# Substitutions in a nanobody modelled against a CARD domain-containing protein

The target is a CARD domain-containing protein from Candidatus Jorgensenbacteria, possibly a single domain of it.

Target sequence: MNQLLRNNFQKAIAKAGLSEKDRKDLDELISAVPGPDEREGIIKLLVERPKLISKLIENFQKKKEIIASQDKEAWQKLLEEEKGELEKLVE

Starting nanobody, numbered sequentially: EVQLVESGGGLVQAGGSLRLSCVASGIFSNFDIMAWYRQPPGNERDWVATILARRTIYADSVKGRFTVSRDNAKNTLYLQMNSLEPEDTATYYCWDWFGAIWGQGTLVTVSS

A model of the two together, with the target as the first chain:
């Protein structure tokens, strides 16, 4: 990943106003990506669409909570809510 | 348990088309961030495409020929492959980053 892309990603992260916990969760999300080319593609997309950064972190955090509670009903409800929210985020 | 099952592979002539499916089961599936990878015979897995919050991104080698889509009602991710080339021959895998799991793969063979 070149220096310009790294700089633009740091600007996008700063613009998102992330807490320390949110930043740690973002790093976990990015590090889970299996391939370096995919990771670079995702970072480019987040630079182009910075509002996705906060949304992905919120989604990740909600899913971790539901898994910890083992509440299958809450999981189903989250998936239905995500369907509507994700369609709106594209715009 | 979360499981991913790919299907739709087969033998096709160069220039042809195939549509692959990835069906996710279990409560930990997350269609917000999922990917297609492929492993050509004797080679490592290469990235093909990713869907992230309804946005799709593609490796340069497949851009314009492959399309990712999903059907949330069926818990299914699709890879539409058009204008297939012999270099596309590989076992195709889906990946769910939230569960950190791979499917078992589906073989695509493109004959010249």
């Amino acid at each position: 990943m070149n220096q310009l892309l790294r700089n633009n990603f740091q600007k996008a992260i700063a613009k998102a106003g992330l807490s320390e916990k949110d930043r740690k969760d973002l790093d976990e999300l990015i590090s889970a990506v299996p391939g370096p080319d995919e990771r670079e593609g995702i970072i480019k997309l987040l630079v182009e669409r910075p509002k996705l950064i906060s949304k992905l972190i919120e989604n990740f955090q909600k899913k971790k909570e539901i898994i910890a509670s083992q509440d299958k009903e809450a999981w189903q409800k989250l998936l239905e809510e995500e369907k509507g929210e994700l369609e709106k985020l594209v715009e | 348990e979360v499981q991913l099952v790919e299907s739709g592979g087969g033998l096709v002539q160069a220039g042809g088309s195939l549509r692959l499916s990835c069906v996710a089961s279990g409560i930990f599936s997350n269609f917000d961030i999922m990917a297609w990878y492929r492993q050509p015979p004797g080679n490592e897995r290469d990235w093909v495409a990713t869907i992230l919050a309804r946005r799709t991104i593609y490796a340069d080698s497949v851009k314009g020929r492959f399309t990712v889509s999903r059907d949330n009602a069926k818990n299914t991710l699709y890879l539409q492959m058009n204008s297939l080339e012999p270099e596309d021959t590989a076992t195709y895998y889906c990946w769910d980053w939230f569960g950190a799991i791979w499917g078992q793969g589906t073989l695509v063979t493109v004959s010249s």

All structures and binding changes here are computational predictions, and none has been confirmed by measurement.

## Design 1

I27R/N30G/R54L changes two CDR1 residues and one in CDR2. I27 lies against target K72 and W75, N30 hydrogen-bonds to target K63, and R54 touches target L86. Predicted affinity is about the same, so the starting nanobody remains the baseline. The K72 contact and both positions' hydrogen bonds disappear, while L54 also reaches target V90, possibly compensating.

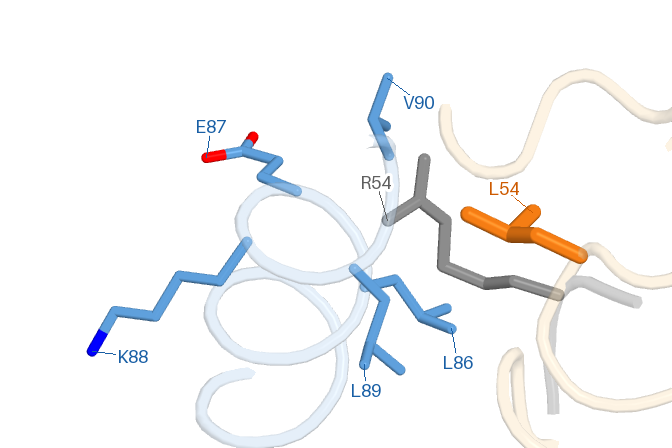
R54L beside target L86 and V90, with the old side chain gray, the new one orange and target residues blue. The close-ups each come from a single predicted structure, whose polar contacts are dashed; the description keeps to bonds found in a majority of the models.

## Design 2

F28M/D32T/W95G replaces side chains touching target I67, N59/K63 and P34, respectively. Relative to the baseline, the modelled association weakens sharply. No reliable pose emerges, so the cause is uncertain, though glycine leaves nothing to cover the proline.

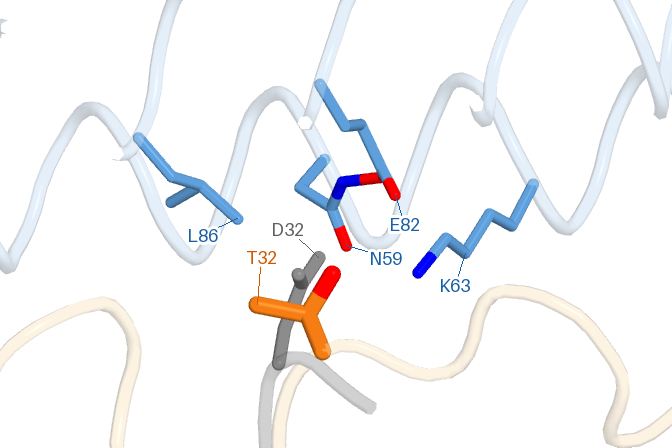
D32T overlaid on the earlier pose, near target N59, K63 and E82.

## Design 3

The binder is changed by R54A/W95A/F98L, at contacts with target L86, P34 and F60/K63/I67, respectively. A large impairment of binding is predicted. Again the binder cannot be placed confidently; losing two CDR3 aromatics may remove too much nonpolar surface.

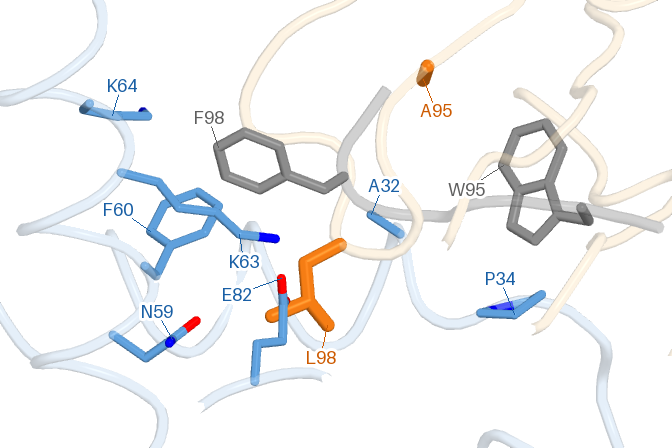
F98L and W95A with target P34, F60 and K63.

## Design 4

In F28S/D32V/W95F, the outgoing F28 and W95 touch target I67 and P34, while D32 pairs with target K63 but sits near acidic E82. Computed affinity is conserved, and the baseline stands. S28 meets target W75, V32 meets E82, and F95 still covers P34. An aromatic at 95 may suffice, and the aspartate's salt bridge looks dispensable.

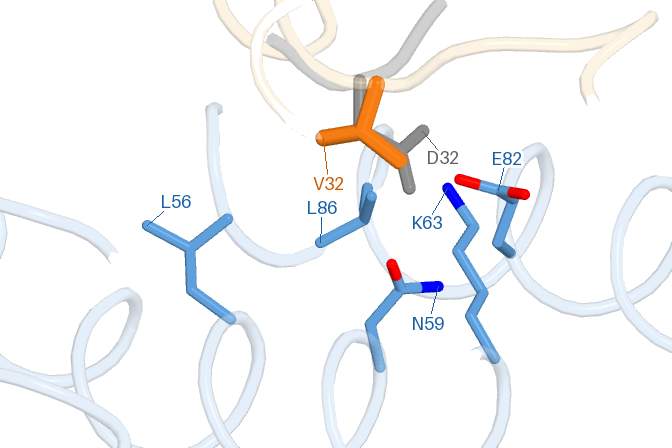
D32V near target N59, K63 and E82.

## Design 5

L52A/I57T/F98S shrinks two CDR2 residues lying on the target's G41/I42/L45/L56 surface, plus the CDR3 ring against its F60, K63 and I67. The predicted association is far weaker. There is no trustworthy pose, but stripping two hydrophobic patches at once is a plausible cause.

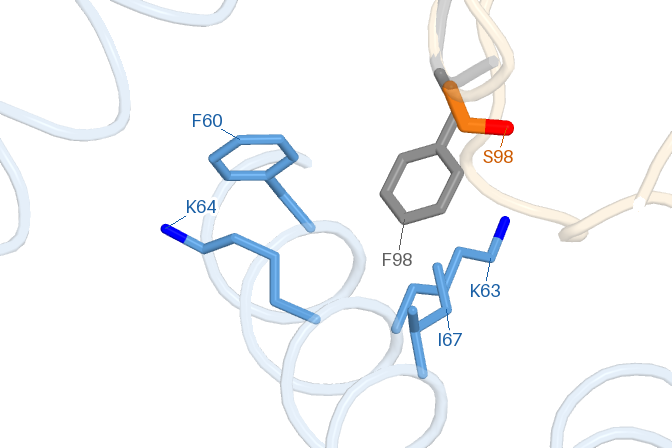
F98S overlaid on the earlier pose, beside target F60, K63 and I67.

## Design 6

Next comes D32I/I57L/A100R. D32 sits between target N59, K63 and E82, I57 covers target G41 and I42, and A100 in CDR3 has no steady partner. Modelled binding is enhanced, and this becomes the baseline.

R100 forms a salt bridge and a backbone hydrogen bond with target E28 and rests on A32. I32 packs against target E82, removing a like-charge pairing, while L57 keeps its predecessor's contacts. Better charge matching probably helps, although no substitution is tested alone.

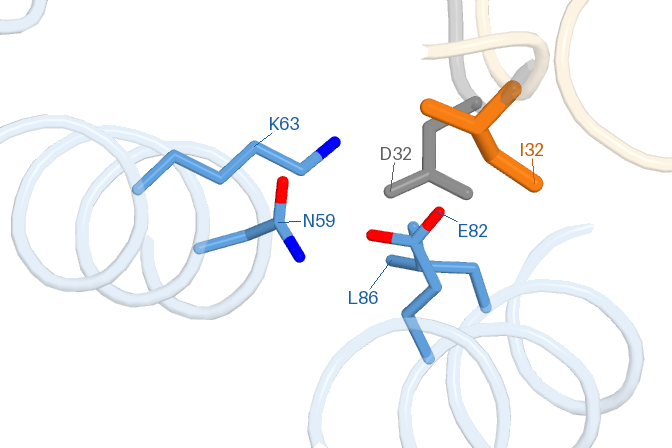
D32I among target N59, K63, E82 and L86.

## Design 7

S29A/N30S/F31I alters CDR1. S29 makes a backbone hydrogen bond to target W75, N30 bonds to target K63 and touches W75, and F31 has no stable contact. Predicted affinity improves, and all three substitutions join the baseline.

A29 keeps the backbone bond, which needs no particular side chain, and I31 stays uninvolved. S30 now bonds to both target K63 and E82, and binder F28 gains target K72. The short hydroxyl may suit the space between those opposite charges.

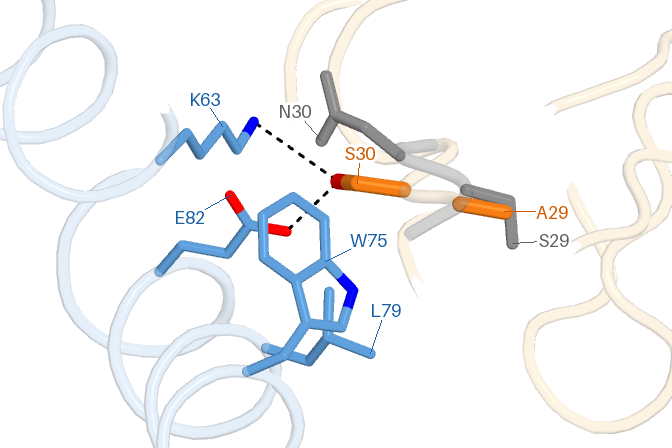
N30S and S29A with target K63, W75 and E82.

## Design 8

R55V/L57F/W97I replaces an arginine paired with target E48, a leucine on target G41/I42, and a tryptophan spanning target L29, A32, V33 and I42. The computed association weakens. F57 keeps the same partners, but I97 retains only A32, V55 cannot pair with E48, and binder R100 loses its salt bridge. Both lost coverage and lost charge pairs could contribute.

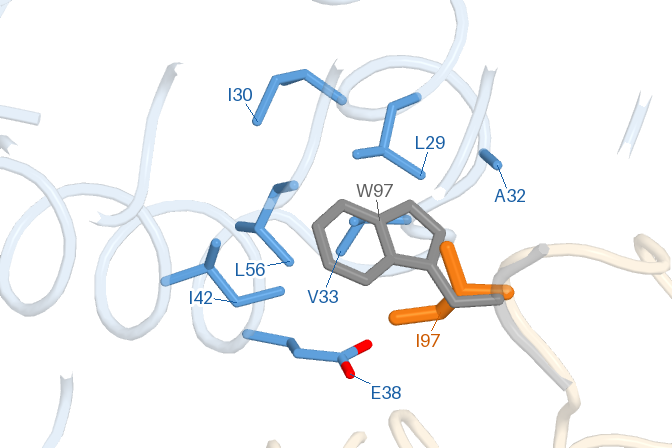
W97I beside target L29, A32, V33 and I42.

## Design 9

The binder receives I27L/I33V/L52A. I27 touches target K72, I33 grazes target L56, and L52 brushes target L45, L52 and V90. Binding is predicted to suffer greatly. L27 keeps K72, V33 and A52 have no steady contacts, and binder S30 loses its bond to target E82. These small losses hardly explain the drop; the residues may help shape the loops.

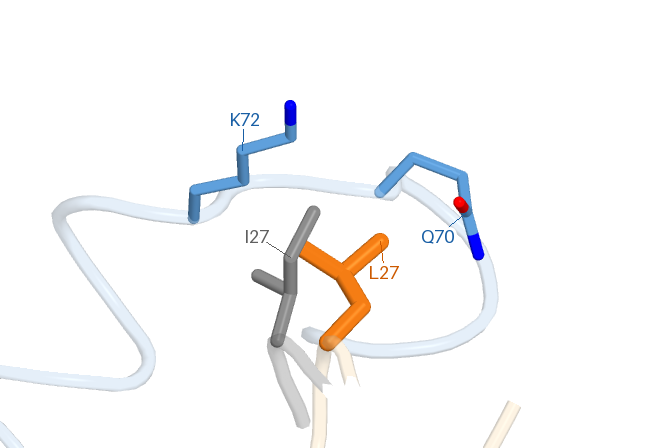
I27L near target Q70 and K72.

## Design 10

F28Y/S30L/F98L involves the ring on target I67, Q70, K72 and W75, the serine bridging K63 and E82, and the ring on F60, K63, K64 and I67. Modelled affinity is severely compromised. Y28 hydrogen-bonds to target Q70 but loses K72, L98 loses K64, and L30 touches only L79. The missing serine bridge may matter, as may binder A29's lost bond to target W75.

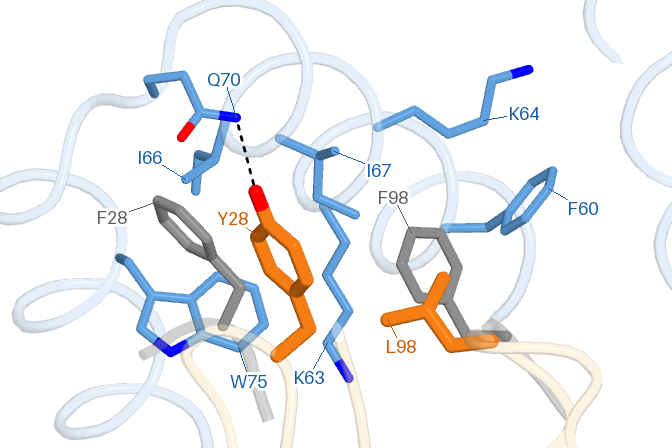
F28Y and F98L with target F60, K64, I67, Q70 and W75.

## Design 11

A35P/L52Q/R100L changes two residues with glancing contacts, A35 at target E38 and L52 around target L45, plus the arginine paired with target E28. The predicted association weakens greatly, without a dependable pose. Leucine cannot form the salt bridge, and proline might distort the binder's strand.

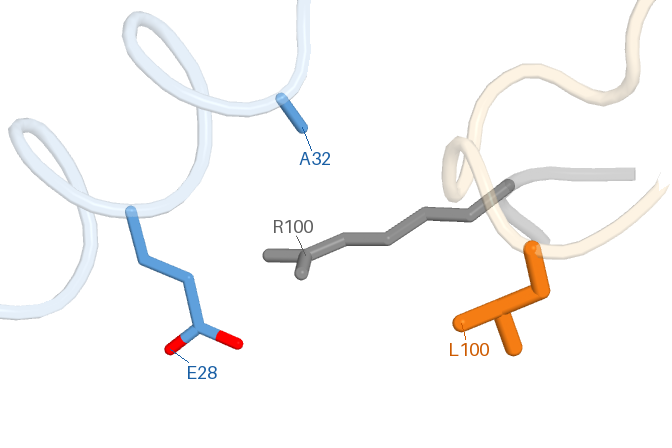
R100L overlaid on the earlier pose, beside target E28 and A32.

## Design 12

With I32W/R54N/W95L, the binder gives up an isoleucine on target E82/L86, an arginine paired with E87, and the ring on P34. Computed binding is impaired. W32 adds target K55 and N59, L95 still touches P34, and N54 shifts to L89. The CDR2 salt bridges to target E87 and E48 both vanish, perhaps outweighing the extra packing.

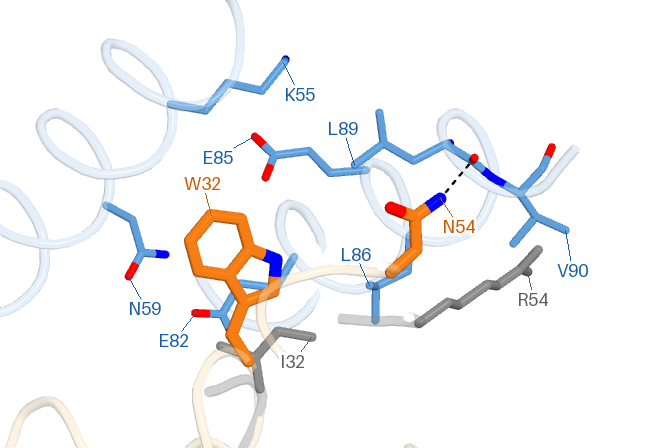
I32W and R54N with target K55, N59, E82, L86 and L89.

## Design 13

F28L/A35M/R55K alters the ring between target I67 and W75, the alanine near E38, and the arginine bonded to E48 and V90. Predicted affinity falls steeply. L28 loses target Q70 and K72, M35 reaches V33, and K55 makes neither of the arginine's polar contacts, despite a new bridge from binder R70 to target E87. Positive charge alone seems insufficient at 55.

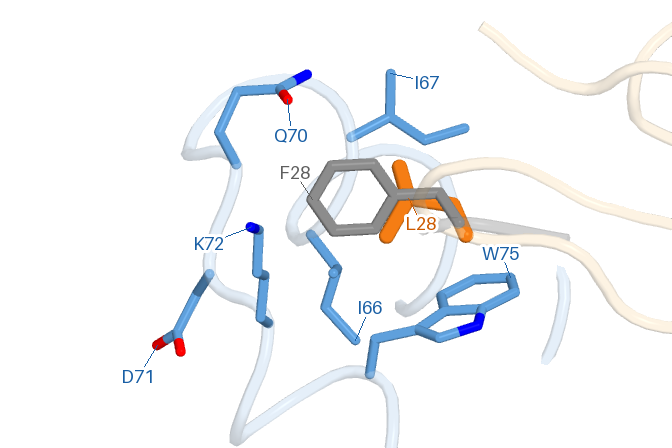
F28L among target I67, Q70, K72 and W75.

## Design 14

S30K/F98L/R100P replaces the binder's links to target K63/E82, the F60 patch and E28, respectively. The modelled association is much weaker, and the pose is unresolved. Lysine might repel target K63, and proline cannot replace the arginine's charge.

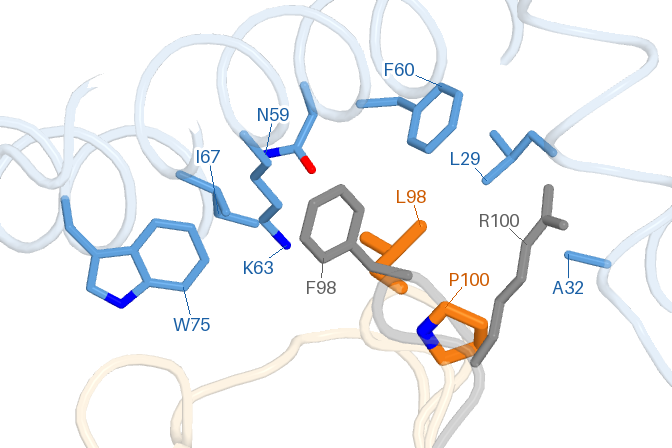
F98L and R100P with target A32, F60, K63 and I67.

## Design 15

The binder is changed by F28M/T50Y/L52Q. F28 lies against target I67 and W75, T50 hydrogen-bonds to target E38, and L52 lightly touches target L45. A large loss of binding is predicted. No convincing pose is available, though tyrosine could be too bulky for the threonine's place.

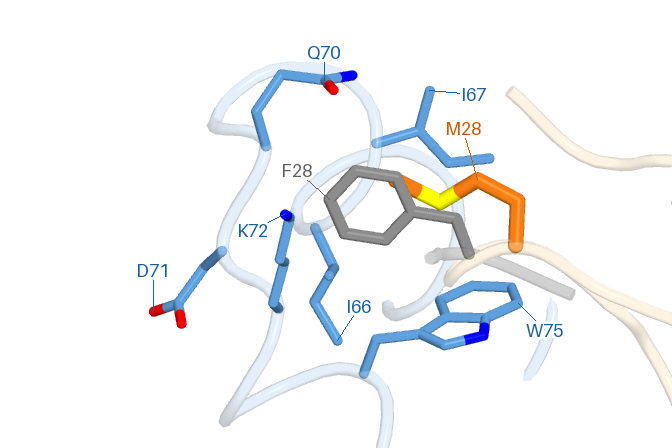
F28M near target I67, Q70, K72 and W75.

## Design 16

A53L/W97Y/F98W changes the alanine on target L86/E87 and the CDR3 rings over target L29 and F60. Computed affinity is reduced. W98 keeps the same partners, L53 moves to target L56, and Y97 bonds to E38 but loses L29 and I42. Binder R55 also loses its bonds to target E48 and V90, suggesting that CDR2 is displaced.

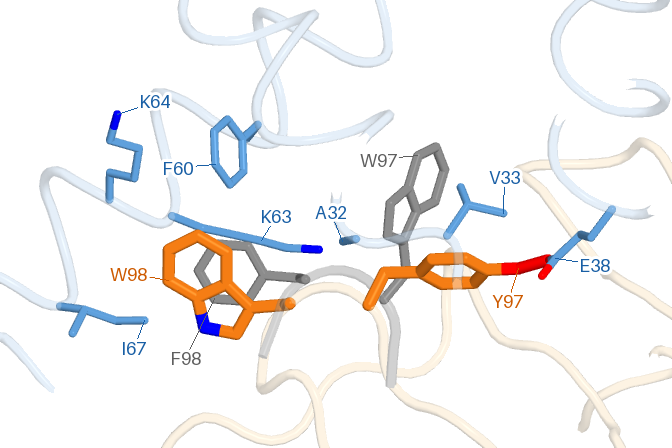
W97Y and F98W with target V33, E38, F60 and I67.

## Design 17

I27V/F28N/R100E substitutes two residues facing target K72 and the arginine paired with target E28. The predicted association weakens markedly. V27 has no steady contact, N28 retains only target W75, and E100 only A32. An acid near target E28 is probably unfavorable, and CDR1 also loses much of its packing.

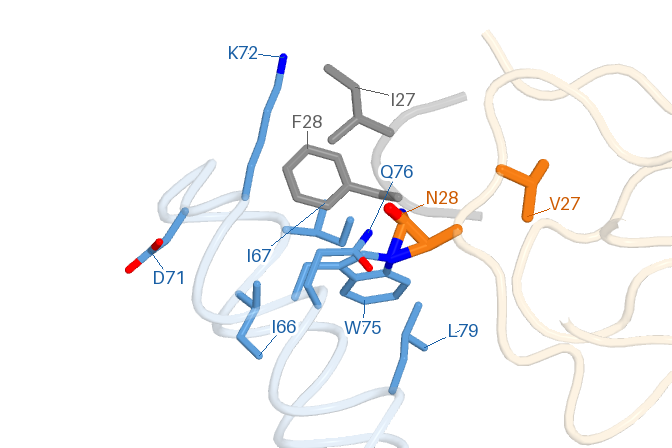
F28N and I27V with target I67, K72 and W75.

## What this target wants

Design 7 is the best overall, with a confidently modelled interface and far better predicted binding than the start. It carries S29A/N30S/F31I/D32I/I57L/A100R.

Final sequence: EVQLVESGGGLVQAGGSLRLSCVASGIFASIIIMAWYRQPPGNERDWVATILARRTLYADSVKGRFTVSRDNAKNTLYLQMNSLEPEDTATYYCWDWFGRIWGQGTLVTVSS

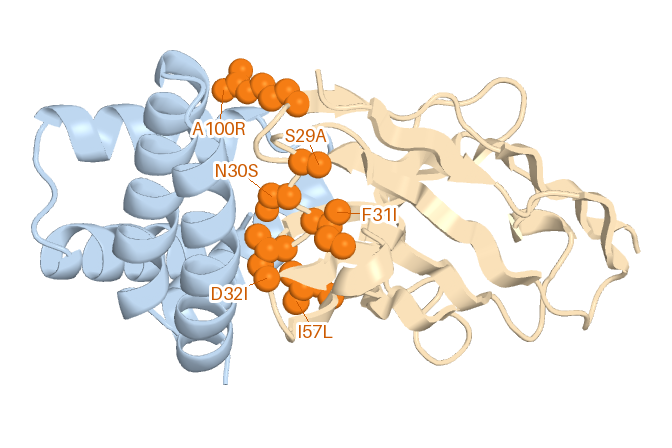
The final complex, with the target pale blue, the binder pale orange and changed side chains as orange spheres.

Because substitutions come in threes, preferences at single positions remain inferences. The predictions favor aromatics over the target's nonpolar surfaces: binder F28 at I67/W75, W97 at L29/V33/I42, F98 at F60/I67, and tryptophan or phenylalanine at 95 over P34. They also favor binder arginines at 100, 55 and 54, facing target E28, E48 and E87, although 54 tolerates leucine in the starting background.

Near target K63 and E82, the models prefer a small hydroxyl at binder position 30 and a medium aliphatic residue at 32. Binder L57 covers target G41/I42, while Y37, W47 and T50 gather around target E38 and are best left in place.

The predictions argue against shrinking the CDR3 aromatics, removing the charge at 100, enlarging S30, or replacing binder L52 with alanine or glutamine, however slight its contacts look.